# Reshaping a nanobody against nitrogen regulatory protein P-II

The target, nitrogen regulatory protein P-II: MKLVTAVIKPFKLDEVREALSALGVQGLTVTEVKGFGRQKGQTEIYRGAEYMVSFLPKVKLEVAITDNLVDQVVEAITKTAQTGKIGDGKIFVLDVSQAVRIRTGETGDDAL

The starting nanobody, numbered sequentially like the target: EVQLVESGGGLVQAGGSLRLSCVASGITIEDNITAWYRQPPGNERDWVATIHKDKGNYADSVKGRFTVSRDNAKNTLYLQMNSLEPEDTATYYCWDLDERIWGQGTLVTVSS

Backbone model:
Amino acid sequence: MKLVTAVIKPFKLDEVREALSALGVQGLTVTEVKGFGRQKGQTEIYRGAEYMVSFLPKVKLEVAITDNLVDQVVEAITKTAQTGKIGDGKIFVLDVSQAVRIRTGETGDDAL
Amino acid sequence: EVQLVESGGGLVQAGGSLRLSCVASGITIEDNITAWYRQPPGNERDWVATIHKDKGNYADSVKGRFTVSRDNAKNTLYLQMNSLEPEDTATYYCWDLDERIWGQGTLVTVSS
């Protein structure tokens, strides 16, 4: 079992969600976040100095999946979230040592 | 022009089998994420199956009965439906992630 976490541009959320639904992925957690990285916000030159906007709005997606879906999920997120510009975000894939469905006590892949 | 055209629907008795086809034109589906959906009468469109890089994913309601496949030479997506039940009655659509388009649909009716 893997946890796939992706930080993406907010306006790509619906496209990514649709793509994940097409892979049979139904459980998805979305968190609104602010990002700071290599993406420069609006750059403005004032008295020879460059100003940068510090944090930009992003959304974080989290989805737990079986190992066999990882490549498909990563490709689907990449294809749909990508604009080709700085700030498209990143995907991280983490090992899940334990998963429990709270309602039923089902564990591992059965908790999905 | 990009098109998806479904065929192979019809009337079948419970326990029977059908094979649906989706012929793509204007795109190459070889490595695309492509999917089958169905819309039961009076209900919303539900996800059925997806294929990506020859790996199939299935809704729980059809696992073990339906098989999604692709013939790259014919640029055609297939859905083999076995052990059909009346609850499988629906209009079946194919869908492509890259173009985000639907076909016209093919009606499947499963009688008792």

Every structure and binding effect described here came from computational prediction, not measurement.

## Round 1: D31->G, I33->A, H52->N, R100->K

The first swaps, D31->G, I33->A, H52->N and R100->K, worsened predicted binding. They touched all three CDRs, but neither the starting nanobody nor this variant had a reliable placement on the target, so contacts could not explain the loss. The starting design remained the reference.

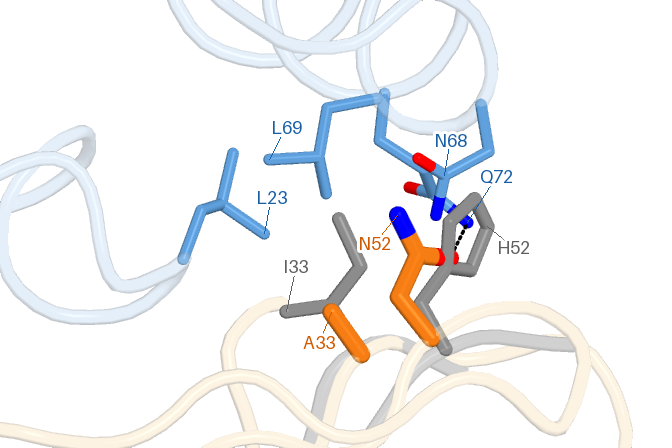
H52->N and I33->A near target L23, L69 and Q72, with the old binder laid onto the new pose (old side chains gray, new ones orange, target residues blue). These views use one predicted model apiece and draw its polar contacts as dashes; the discussion ignores those that don't recur across predictions.

## Round 2: D54->F, K55->G

Next came D54->F and K55->G, which were predicted to hurt binding. The pair removed two neighboring charges from CDR2, but the binding mode stayed unresolved, and the reference was kept.

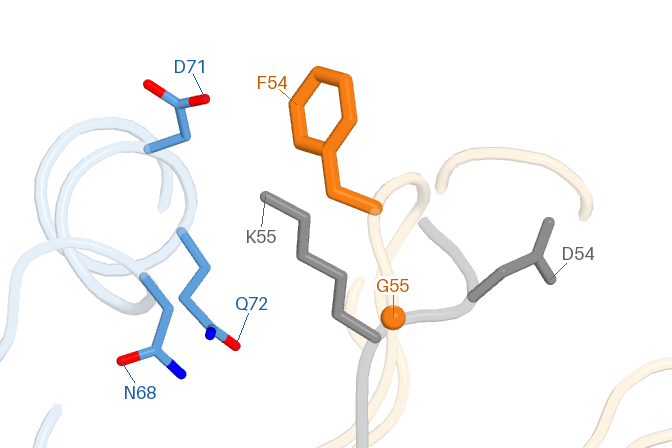
K55->G and D54->F beside target N68, D71 and Q72.

## Round 3: T50->A, N57->Q, W95->Y, D98->L

Introduced together, T50->A, N57->Q, W95->Y and D98->L were a setback for predicted binding. These CDR2 and CDR3 swaps again gave no trustworthy complex to interpret, and all were dropped.

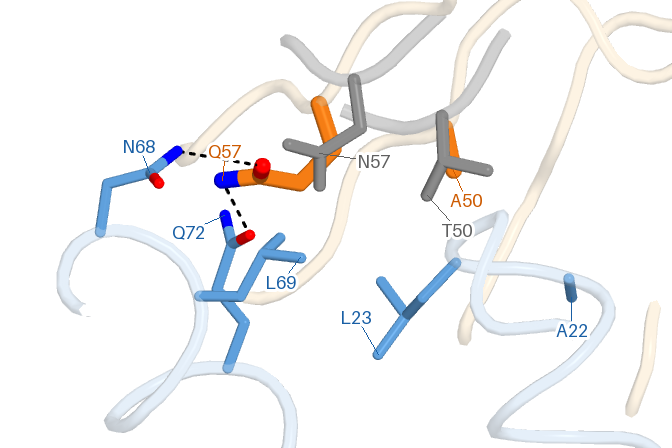
N57->Q and T50->A near target A22, L23, L69 and Q72.

## Round 4: D54->F

The modelled grip of the D54->F variant neither tightened nor loosened appreciably. An aromatic ring in place of this CDR2 acid was not enough to settle the nanobody on the target, and the reference stood.

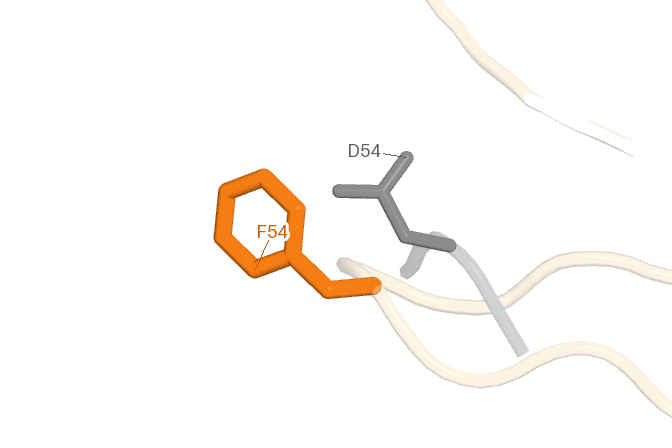
D54->F, with no target residue close enough to be drawn.

## Round 5: N57->D, L97->M

As a result of N57->D and L97->M, predicted affinity was lost. CDR2 gained a negative charge and CDR3 a more flexible hydrophobic side chain, but with the placement still uncertain, the cause was unclear. Neither was kept.

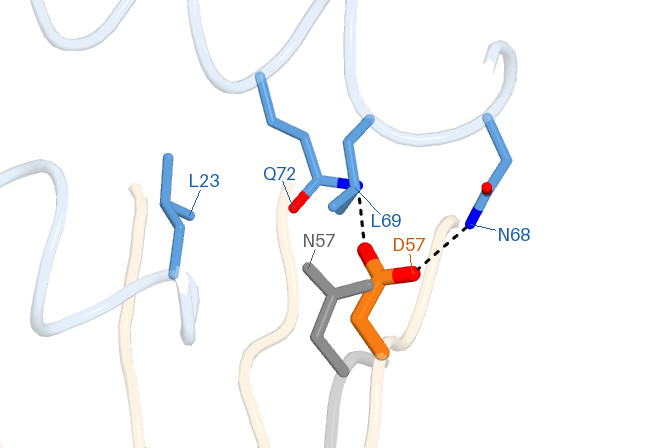
N57->D beside target L23, N68, L69 and Q72.

## Round 6: R100->A

The change was R100->A, and the computed hold on the target was looser. This hinted that the long, basic CDR3 side chain was useful, although no partner could be assigned to it. The arginine stayed.

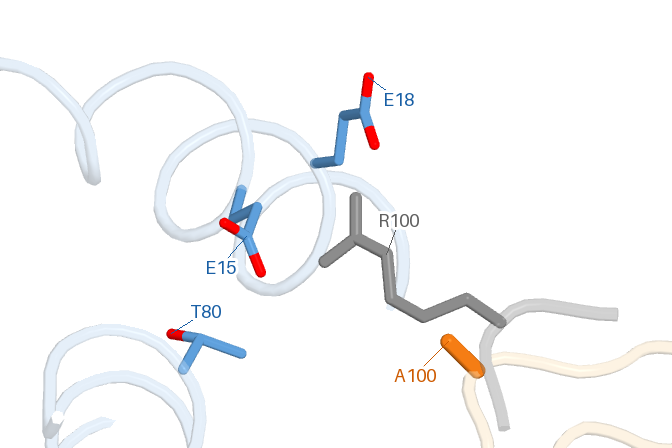
R100->A near target E15, E18 and T80.

## Round 7: T50->L

With T50->L, predicted binding held about level. Trading this CDR2 hydroxyl for hydrophobic bulk left the docking as ambiguous as before, so the starting design was still the reference.

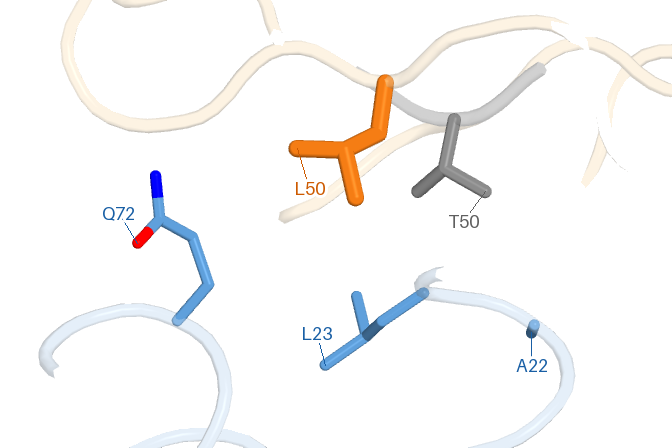
T50->L beside target A22, L23 and Q72.

## Round 8: D31->N, H52->F, D54->F, G56->T

Then came D31->N, H52->F, D54->F and G56->T, which were predicted to help binding greatly. A credible complex emerged where there had been none, with the nanobody lying against the target's helices. Binder F52 packed against target E75, A76 and K79, and N31 in CDR1 made a backbone hydrogen bond to that lysine. Binder T56 only grazed target Q72, while F54 had no persistent partner.

The ring at position 52 plausibly helped by covering the alanine and the aliphatic stems of its charged neighbors, but no swap could be credited individually. All four entered the new reference.

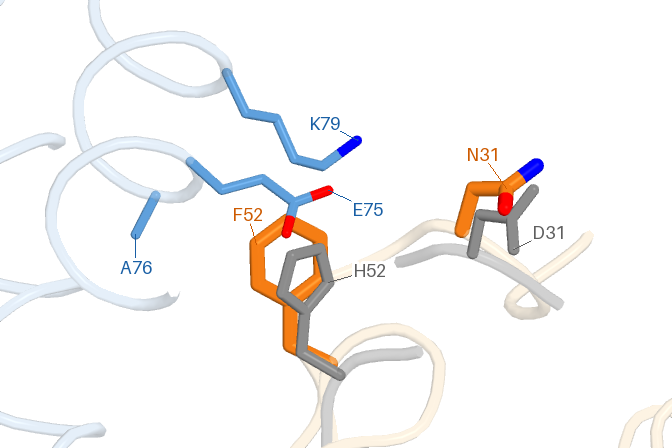
H52->F and D31->N near target E75, A76 and K79, with the old binder laid onto the new pose.

## Round 9: N57->L, W95->F

N57->L and W95->F together were a large setback for predicted binding. In the reference, binder N57 had rested on target L23 and hydrogen-bonded to Q72, while binder W95 covered target E18 and A22. The variant lost its defined placement. Leucine cannot make that side-chain bond, and phenylalanine offers less surface than tryptophan, so either could have been responsible. Both were discarded.

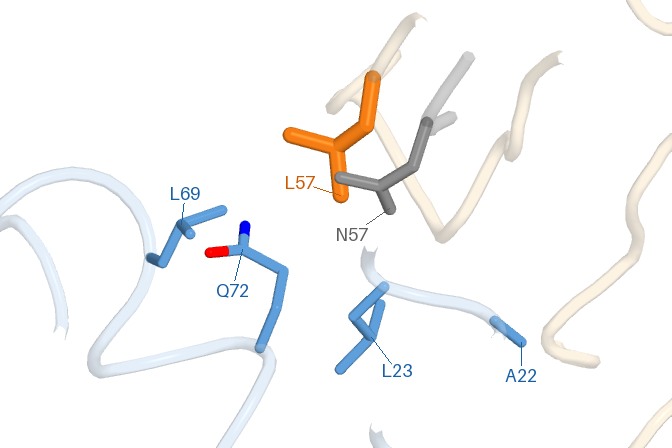
N57->L near target A22, L23, L69 and Q72.

## Round 10: K55->G

The predicted grip of the K55->G variant loosened sharply. Binder K55 had lain against target Q72, and without it the complex was no longer well defined. Losing that contact or making CDR2 more flexible may have mattered in this particular background. The reference was unchanged.

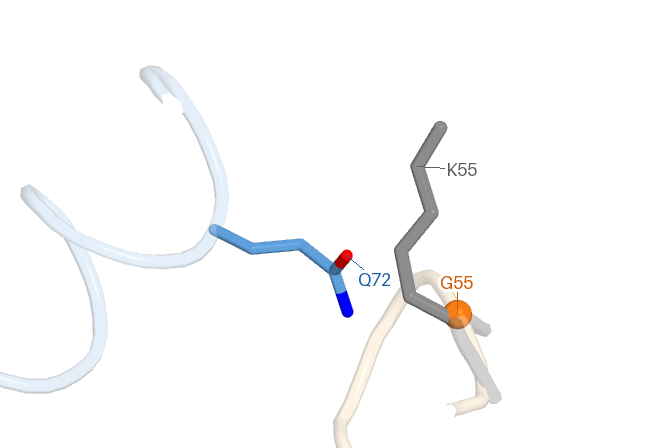
K55->G beside target Q72, with the variant laid onto the earlier design's pose.

## Round 11: T50->S

As a result of T50->S, predicted affinity was gained. Binder T50 had both packed on target A22 and hydrogen-bonded to its backbone; serine kept the bond and gave up the packing. Binder I33 and F52 now reached target L23, and L97 met target K79, while N31, I33 and F52 let go of that lysine.

Removing one methyl group seemingly let the nanobody settle differently while preserving the hydroxyl's anchor. This variant became the reference.

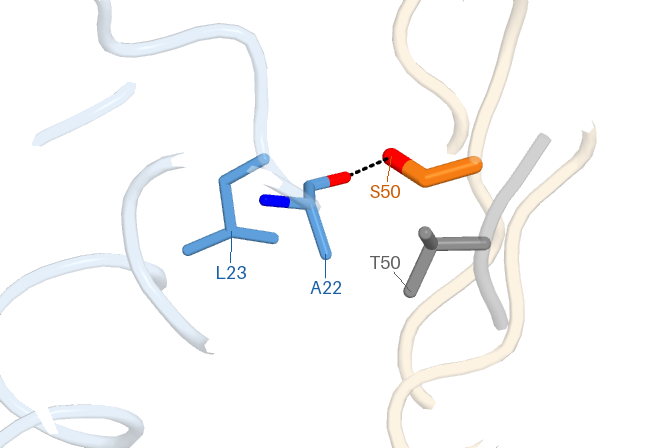
T50->S beside target A22 and L23.

## Round 12: F52->T, K55->G

The changes were F52->T and K55->G, and the modelled hold was tighter. Binder F52 had spread across target L23, Q72, E75 and A76, whereas T52 concentrated on Q72, packing against it and adding a hydrogen bond. G55 barely brushed the glutamine that K55 had leaned on.

Binder I33 shifted from target L23 to E75 and A76, and N31 regained its backbone bond to target K79. Binder L97 left that lysine, and R100 lost a salt bridge to target E18.

Since K55->G had been so damaging in round 10, its effect probably depended on its neighbors, with T52 perhaps taking over the hold on Q72. Both swaps went into the reference.

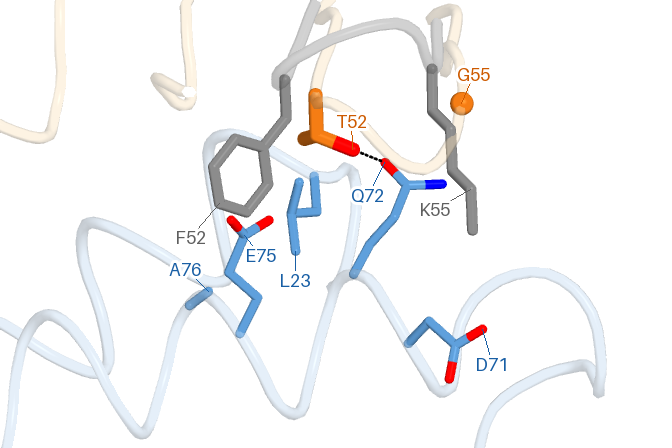
F52->T and K55->G near target L23, Q72, E75 and A76.

## Round 13: T28->S, S50->T, K53->R, F54->G

With T28->S, S50->T, K53->R and F54->G, predicted binding worsened. Binder K53 had packed and formed a salt bridge with target E75, but arginine found no stable partner despite sharing its charge. F54, by now lying across target D71, Q72 and E75, gave way to a glycine that only skimmed Q72. Binder W95 also slipped off target E18.

Position 50 kept its hydrogen bond and position 28 stayed clear of the target, so the losses at 53 and 54 were the likelier explanation. The reference stood.

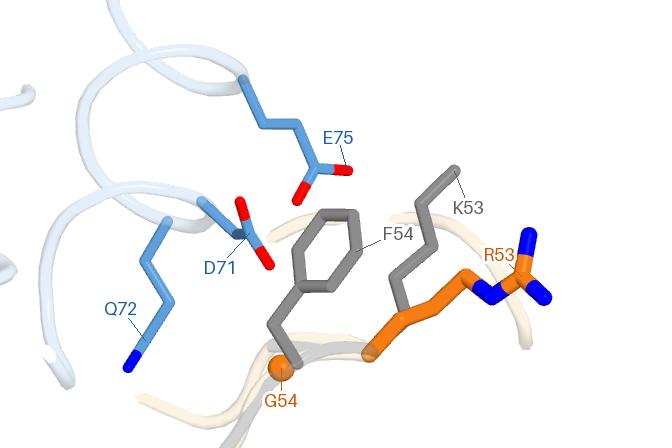
F54->G and K53->R beside target D71, Q72 and E75.

## Round 14: F54->D, T56->R

The next pair, F54->D and T56->R, was predicted to hurt binding. Binder D54 still touched target Q72, but put a negative charge close to D71 and E75, where repulsion would be expected. R56 lost the threonine's marginal contact with Q72.

Binder Y37 gained a hydrogen bond to the target's A22 backbone, and R100 a salt bridge to E18. These apparently did not compensate, particularly as binder N31, K53 and N57 each lost a contact. Neither swap was retained.

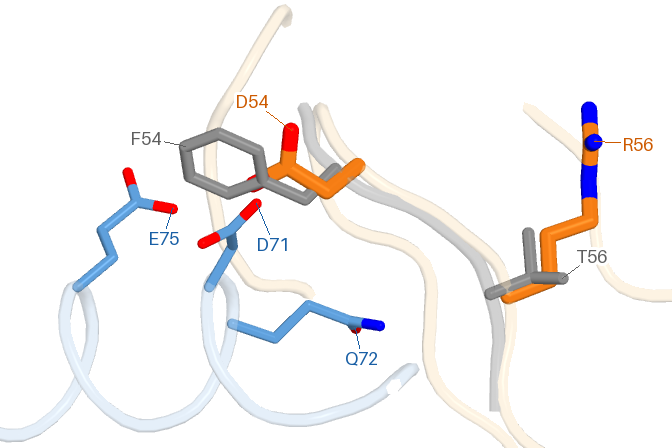
F54->D and T56->R near target D71, Q72 and E75.

## Round 15: N31->T, N32->D, I33->T, R100->S

Introduced as a set, N31->T, N32->D, I33->T and R100->S were a major setback for computed binding. The backbone bond from position 31 to target K79 survived, and position 32 still only grazed that lysine. However, binder I33's packing on target E75 and A76 dwindled to glancing contacts, and S100 lost the arginine's packing and salt bridge with target E15.

Those two losses were the natural suspects, the second agreeing with round 6. The reference was kept.

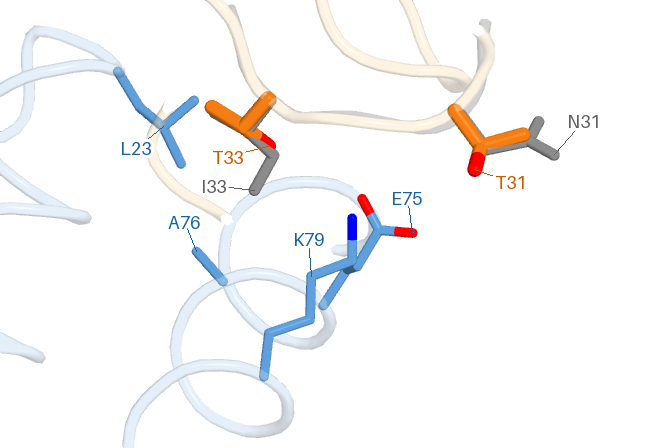
I33->T and N31->T near target L23, E75, A76 and K79.

## Round 16: I33->R, S50->R, K53->Q, T56->V

With I33->R, S50->R, K53->Q and T56->V, the predicted grip loosened drastically. No reliable placement remained. Arginines probably fitted poorly where binder I33 had nestled against target A76 and S50 had bonded to the A22 backbone, and glutamine lacked the charge to pair with target E75. Position 56 had scarcely been involved. The effects could not be separated, and the set was dropped.

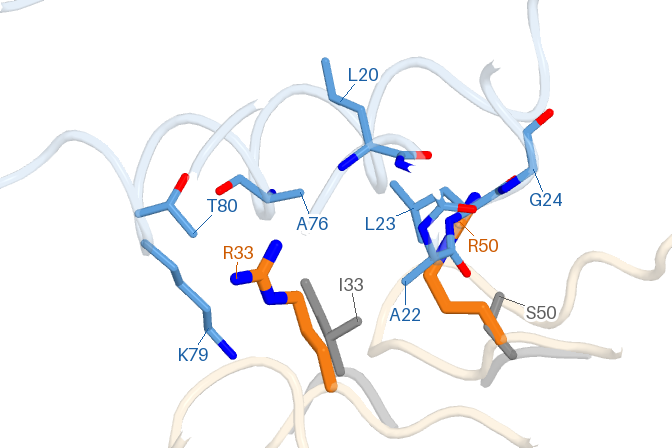
I33->R and S50->R near target A22, L23, A76 and K79, with the variant laid onto the earlier design's pose.

## Round 17: D98->N

As a result of D98->N, predicted affinity fell. Binder D98 in CDR3 had packed against target K79 and formed a salt bridge with it, whereas the similarly sized but neutral asparagine made no lasting contact. Binder L97 picked up K79 and R100 paired with target E18, while N57 left target L23. This single swap pointed to the charge itself as important, and D98 stayed.

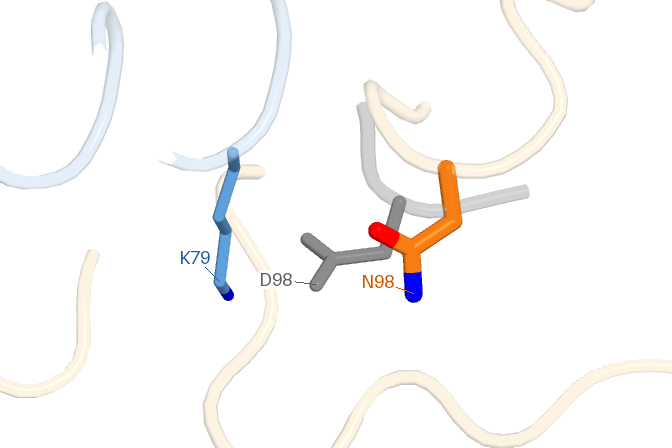
D98->N beside target K79.

## Round 18: N32->D, S50->V, T52->F, F54->N

The changes were N32->D, S50->V, T52->F and F54->N, and the expected hold was far looser. The complex again became ill-defined. Gone were the binder hydroxyls that had bonded to target A22 and Q72, along with the ring over D71, Q72 and E75; N32 had made little contact. F52 had been compatible with earlier references, so the combination may have been the problem. None was kept.

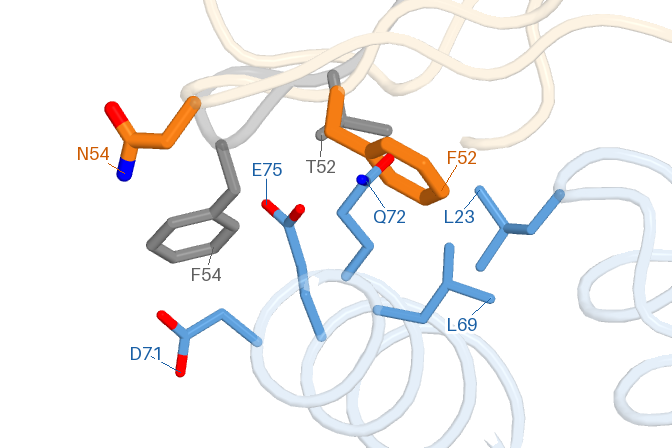
T52->F and F54->N near target D71, Q72 and E75, with the variant laid onto the earlier design's pose.

## What P-II wants from a binder

The best design was the round 12 reference: EVQLVESGGGLVQAGGSLRLSCVASGITIENNITAWYRQPPGNERDWVASITKFGTNYADSVKGRFTVSRDNAKNTLYLQMNSLEPEDTATYYCWDLDERIWGQGTLVTVSS

It carried D31->N, T50->S, H52->T, D54->F, K55->G and G56->T. Its predicted binding was far better than the start's, although the interface was modelled with only moderate confidence.

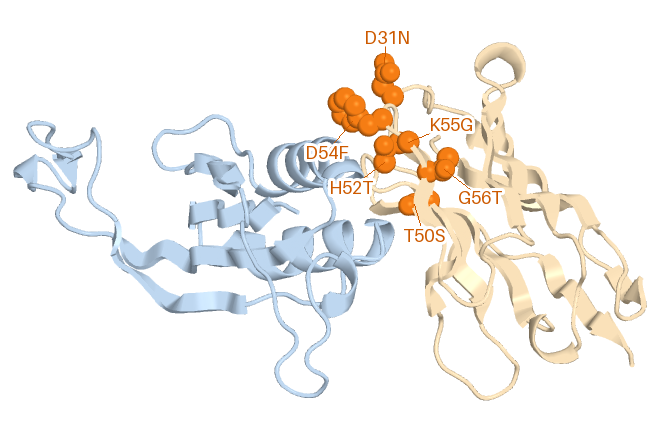
The final complex, with the target pale blue, the binder pale orange and side chains that differ from the start as orange spheres.

The predictions favored small hydroxyl-bearing residues in CDR2, with binder S50 bonding to the target's A22 backbone and T52 to Q72, which the amide of binder N57 also engaged. Framework W47 added another bond to A22 and covered target A22 to G24, though it was never varied. Hydrophobic side chains supplied further packing: binder I33 on target E75 and A76, F54 on D71, Q72 and E75, W95 on E18 and A22, and L97 on A19 and T80.

Complementary charges completed the interface, pairing binder K53 with target E75, D98 with K79, and R100 with E15. Binder position 31 reached target K79 through a backbone bond that tolerated either asparagine or threonine.

The predictions argued most directly against neutralizing D98, truncating R100 or enlarging S50 to threonine. Combined swaps also cautioned against an acid at 54, arginines at 33 and 50, and replacing K53, N57 or W95. Glycine at 55 was favored only in the background that also carried S50 and T52.